Student: The target is a PilT protein domain protein from Pseudomonadota: MGSGVGPLNFILDTNAVIYLQKGLLDETLPHGRIAISMISEIELRGFPGLVTDQETRLLRFLDSIQIIGLSHDIKEEAIRLRRDHRLKLPDAIIAATAITYGAVLLSNDEHLHGVTGLNCRKLALKQ

The starting binder is: MSDSDEEFDKEVSKKEAPLKSAFKKLLEEEGFPDGDDDEEYDELLEEFVEDFYDFAKKFYKDFS

Tutor: All structures and binding outcomes here are computational predictions, and none has been measured.

Student: Is the binder mutant L19G/F48Q beneficial, detrimental or neutral?

Tutor: Strongly detrimental, by prediction. L19, in the binder's first helix, rests on target I42, while F48, in the second, meets target I39, L89 and P90. The mutant cannot be placed reliably, probably because it gives up hydrophobic side chains on both helices. We keep the starting design.

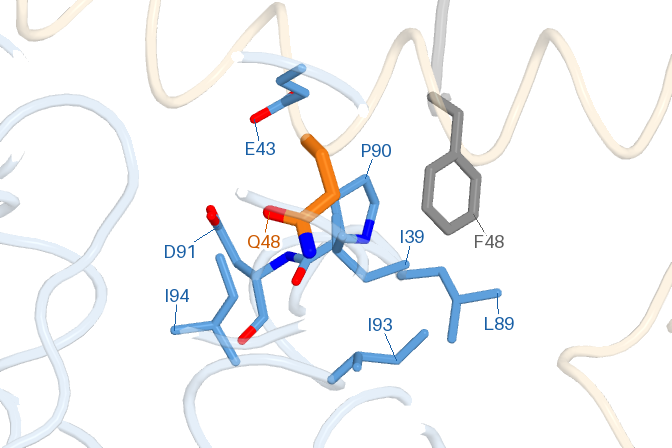
F48Q overlaid on the earlier pose near target I39, L89 and P90, with the old side chain gray, the new one orange and target residues blue. Each close-up shows one of several predicted models, with close polar atoms joined by dashes; the text follows the consensus of the predictions, so the two can differ.

Student: Does L27E/L44Y do anything to binding at all?

Tutor: Yes, it greatly weakens predicted binding. Binder L44 lies against target L89, which binder L27 just grazes. No dependable pose emerges. A charge and a bulkier ring may suit this nonpolar spot poorly, and neither is kept.

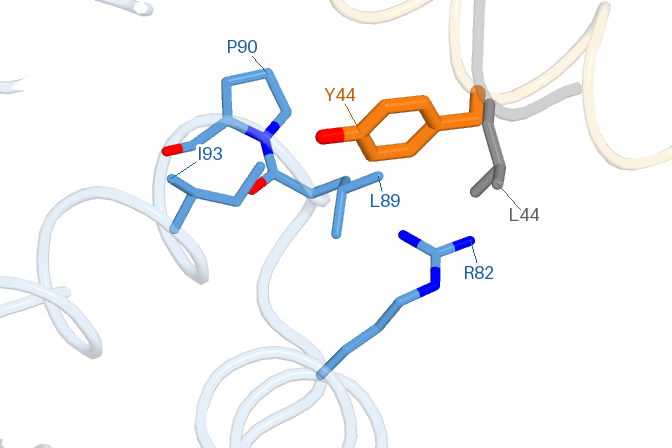
L44Y overlaid on the earlier pose, beside target R82, L89, P90 and I93.

Student: Hypothetically, would E30A/A56G make binding worse or better?

Tutor: Worse, in the model. Binder A30 still touches target L70 but loses the backbone hydrogen bond to K75. Binder A56 sits against target F47 and P48, whereas glycine only brushes F47 and may loosen the helix. Both changes are dropped.

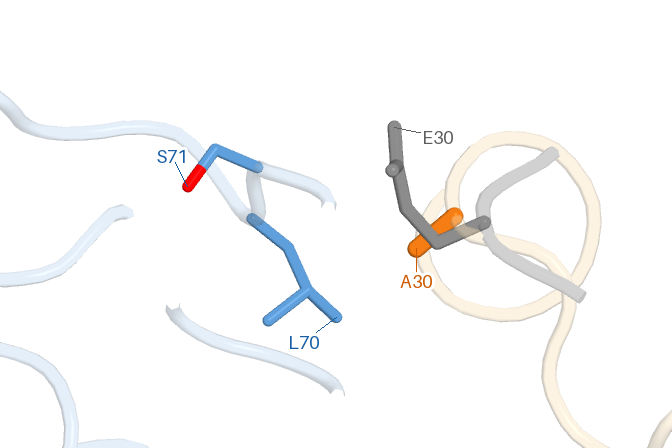
E30A beside target L70 and S71.

Student: Should F52W be avoided?

Tutor: No, it boosts predicted binding. In the binder's second helix, F52 contacts target E43, G46 and F47. Tryptophan keeps the first two and hydrogen-bonds to the G46 backbone, while binder E11 gains contact with target G49. The ring NH, which phenylalanine lacks, plausibly explains the gain. This becomes the best design so far.

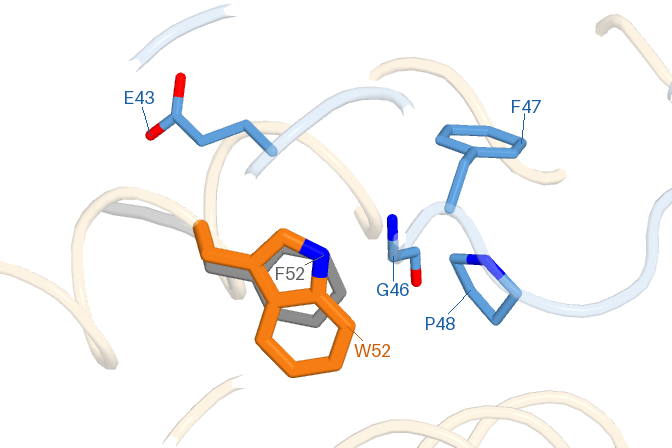
F52W with target E43, G46, F47 and P48.

Student: Briefly: F59L/F63Y and binding?

Tutor: A large predicted loss. At binder position 59, leucine keeps target I18 and F47 but loses N15 and Y19. Binder F63 touches target I18, K22, F47 and L50, with a backbone hydrogen bond to Q54, while tyrosine retains only K22. The phenylalanines seem to fill this largely nonpolar patch better, and they stay.

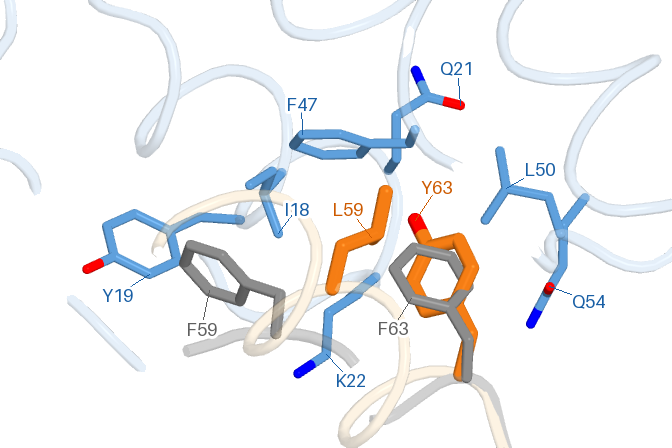
F59L and F63Y among target I18, Y19, K22, F47, L50 and Q54.

Student: Which label fits F48N/D51E: beneficial, detrimental or neutral?

Tutor: Detrimental, and severely so in the prediction. Binder F48 covers target I39, L89, P90 and I93, and binder D51 touches target P90 near the acidic E43 and D91. The mutant has no trustworthy pose and is discarded. Asparagine presumably serves that hydrophobic patch badly, while glutamate leaves the charge repulsion unresolved.

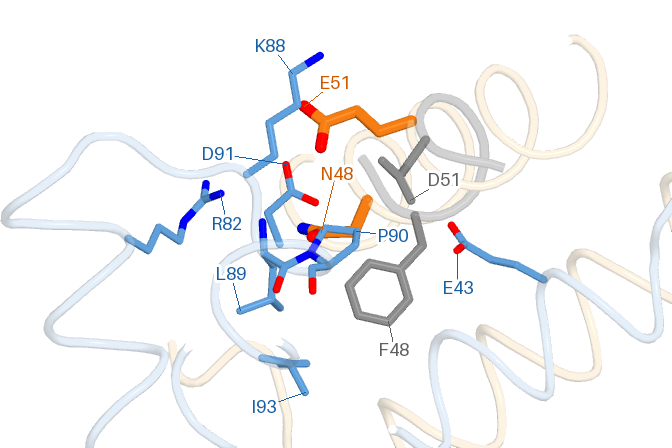
F48N and D51E overlaid on the earlier pose, near target E43, L89, P90, D91 and I93.

Student: Does D51V affect binding at all?

Tutor: Not really, it's predicted to be neutral. Valine removes the negative charge near target E43 and D91, keeps P90 and adds K88. That sounds helpful, so the contacts don't explain the flat result. The change isn't carried forward.

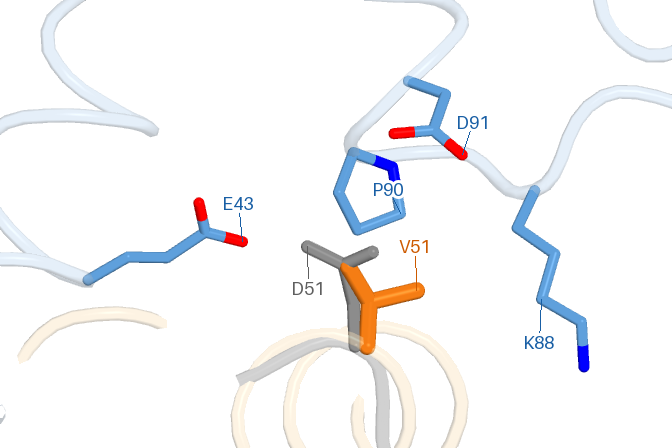
D51V with target E43, K88, P90 and D91.

Student: Would E30H/F48L make this a worse binder or a better one?

Tutor: Better, as computed. Binder H30 stays on target L70 without the backbone hydrogen bond to K75. Binder L48 holds target L89 and P90 but lets go of I39 and I93. These thinner contacts don't account for the gain, and neither change can be credited alone. The pair joins F52W in the best design so far.

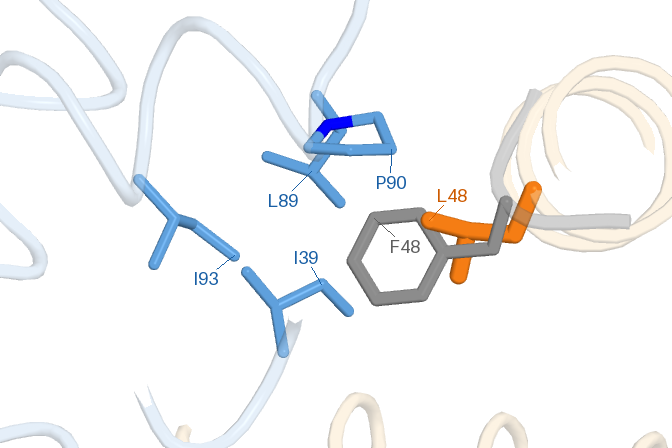
F48L with target I39, L89, P90 and I93.

Student: Is S64N one to avoid?

Tutor: Not necessarily; expected binding is about the same. The binder's last residue goes from skimming target Q54 to skimming G49, probably too lightly to matter. Serine stays.

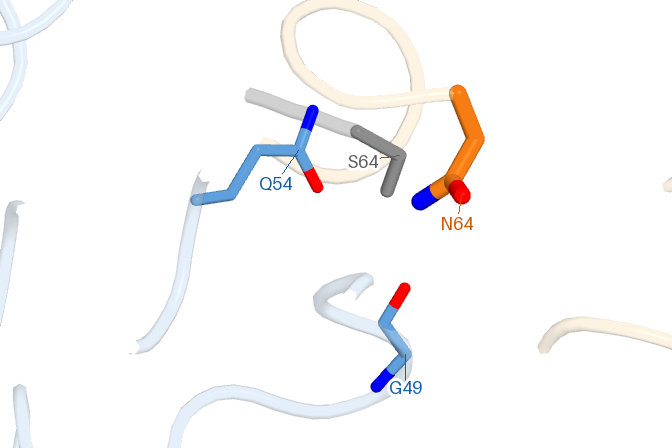
S64N near target G49 and Q54.

Student: In short, what does L19Q/F23L do to binding?

Tutor: It badly impairs modelled binding. On the binder's first helix, L19 and F23 share target I42, and F23 also reaches target I39. The mutant finds no reliable placement, suggesting that these isoleucines need substantial nonpolar cover. Neither change is adopted.

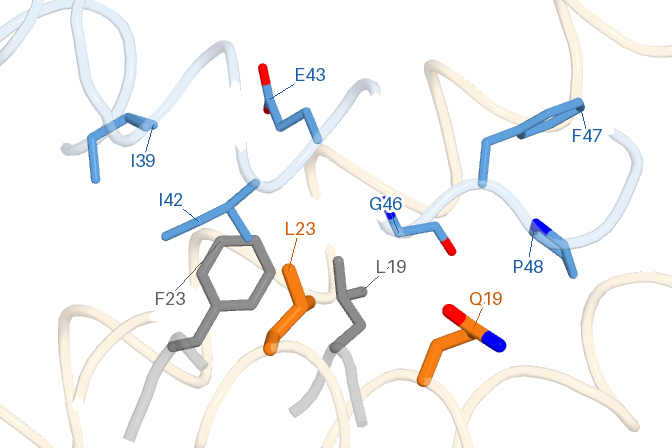
L19Q and F23L near target I39, I42, E43 and G46.

Student: Choose one label for F59W: beneficial, detrimental or neutral.

Tutor: Neutral, by prediction. Tryptophan preserves the contacts with target I18, Y19 and F47, reaches L24 and hydrogen-bonds to N15. The site apparently accepts a larger ring without rewarding it, so the binder keeps F59.

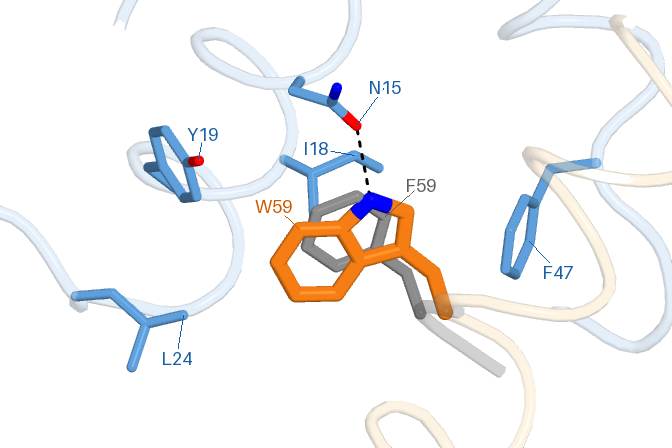
F59W with target N15, I18, Y19, L24 and F47.

Student: Does L48I/F55Y make any difference to binding?

Tutor: Yes, computed binding falls sharply. Binder I48 keeps target P90 but loses L89. Binder Y55 retains target T14, I18, E43 and F47 and adds N15. Isoleucine's branching may fit poorly, or the hydroxyl may be costly to bury; the pair can't tell us which. Both are set aside.

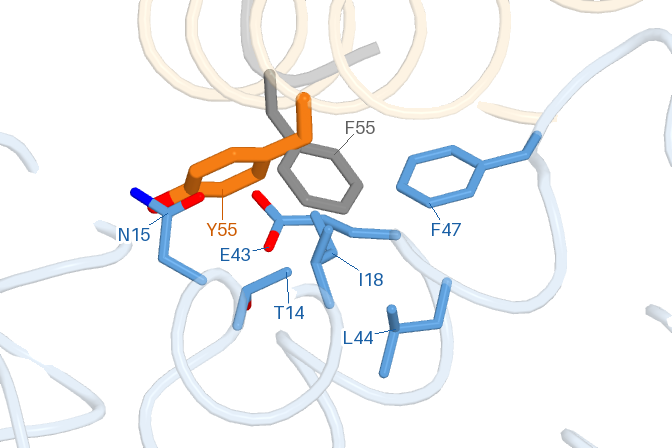
F55Y among target T14, N15, I18, E43 and F47.

Student: Would binding be worse or better with F32S/D51W?

Tutor: Far worse, the prediction says. F32, in the binder's loop, nestles among target L70, K75, I79 and L89, whereas serine hardly reaches K75. Binder W51 touches target E43, K88 and P90. Losing the loop's hydrophobic anchor is a likely cause, though tryptophan's bulk may contribute. We keep neither.

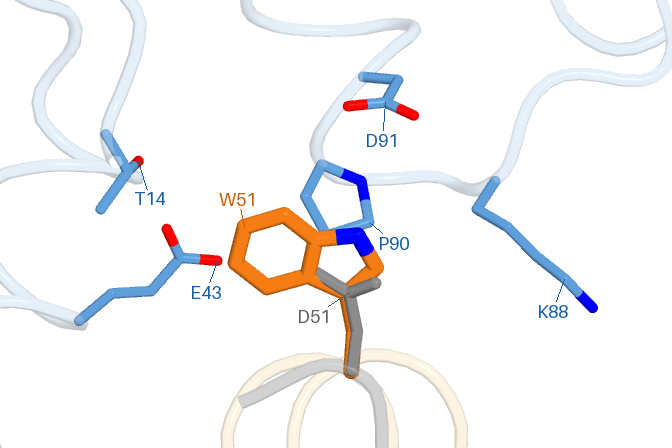
D51W with target E43, K88, P90 and D91.

Student: Should W52G/F59Y be avoided?

Tutor: Yes, predicted binding drops steeply. Binder W52 lies on target E43 and G46, here hydrogen-bonding to the E43 backbone, and glycine leaves only glancing contacts. Binder Y59 keeps target I18 but trades N15, Y19 and F47 for Q21, L58 and a hydrogen bond to the Q54 backbone. Binder F8 and E11 also lose target P48, suggesting a shifted pose. The mutant is rejected.

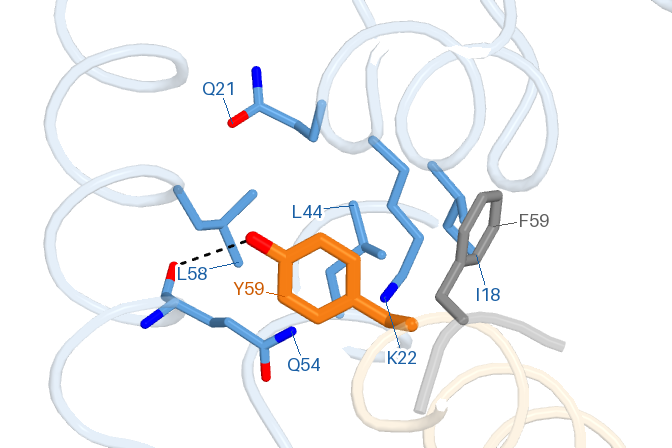
F59Y with the old binder overlaid on the new pose, near target I18, Q21, Q54 and L58.

Student: Briefly: D51S/D62L and binding?

Tutor: It improves predicted binding. Binder S51 still touches target P90 without placing a like charge beside E43. Binder L62 keeps its contact and backbone hydrogen bond with target K22 and adds L24. Since removing the charge with D51V was neutral, the new hydrophobic contact may matter, but neither change is isolated. Both enter the best design so far.

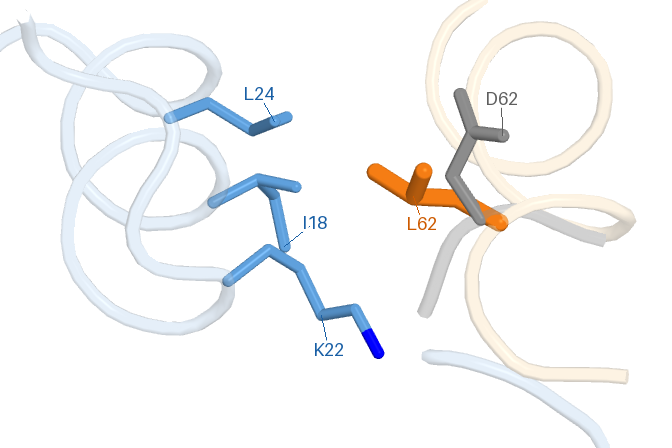
D62L with target I18, K22 and L24.

Student: On this background, is S64N beneficial, detrimental or neutral?

Tutor: Neutral again in the model. Serine has no consistent target contact, and asparagine only grazes target P48 and G49. The binder's tip appears to contribute little, and it stays serine.

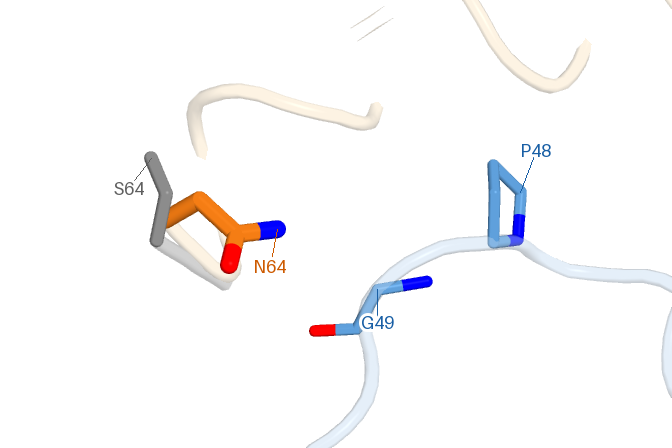
S64N near target P48 and G49.

Student: Does F55S/S64N do anything to binding?

Tutor: Yes, it's expected to weaken it. Binder F55 spans target T14, I18, E43 and F47, while serine keeps only F47. Binder F59 also loses target N15 and Y19, and binder N64 merely brushes target K22 and Q54. Because S64N alone is neutral, the lost ring is the likely cause. Neither change is kept.

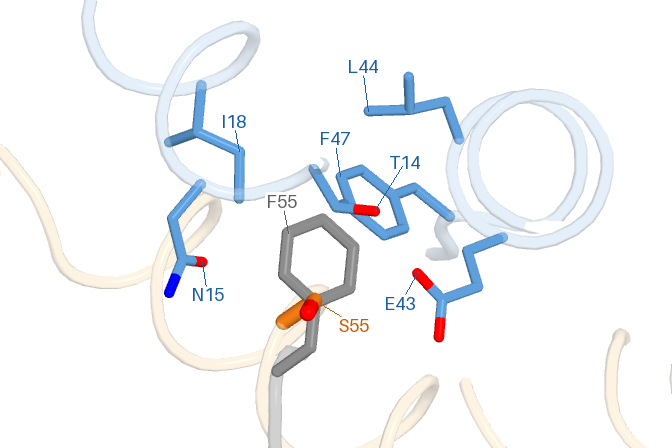
F55S among target T14, N15, I18, E43 and F47.

Student: Which design comes out best overall?

Tutor: The one carrying E30H/F48L/D51S/F52W/D62L, predicted to bind far better than the start: MSDSDEEFDKEVSKKEAPLKSAFKKLLEEHGFPDGDDDEEYDELLEELVESWYDFAKKFYKLFS

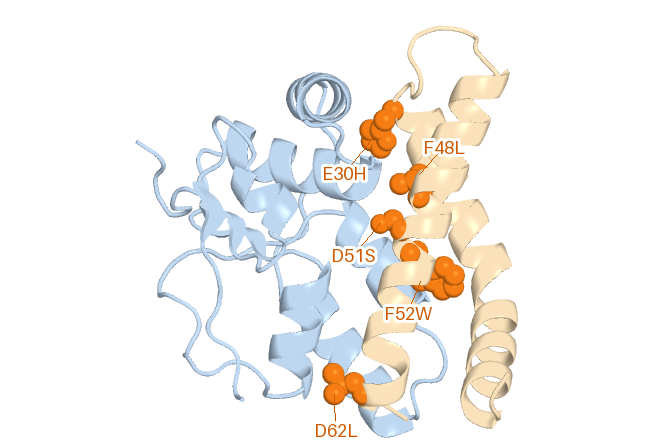
The final complex, with the target pale blue, the binder pale orange and side chains that differ from the start as orange spheres.

Student: What does this target want from a binder?

Tutor: The predictions favor a broad hydrophobic face across both helices. Binder F55, F59 and F63 gather around target I18 and F47, with tryptophan tolerated at binder position 59. At position 52, tryptophan is preferred to phenylalanine, probably because it can hydrogen-bond to the target backbone. Binder L19 and F23 cover target I42, while binder F32 and L48 meet target L89.

Around that core, the favored binder has histidine at 30, a small uncharged serine at 51 and leucine at 62, though each, like L48, arrives as half of a pair. It also retains salt bridges from binder E47 to target R82 and from binder D34 to target K75, which no mutant probes directly. Binder position 64 seems to matter little.

The predictions argue against replacing the hydrophobic anchors with small or polar residues. Even mild swaps, such as phenylalanine to tyrosine or leucine to isoleucine, deserve caution there, although that evidence comes only from paired changes.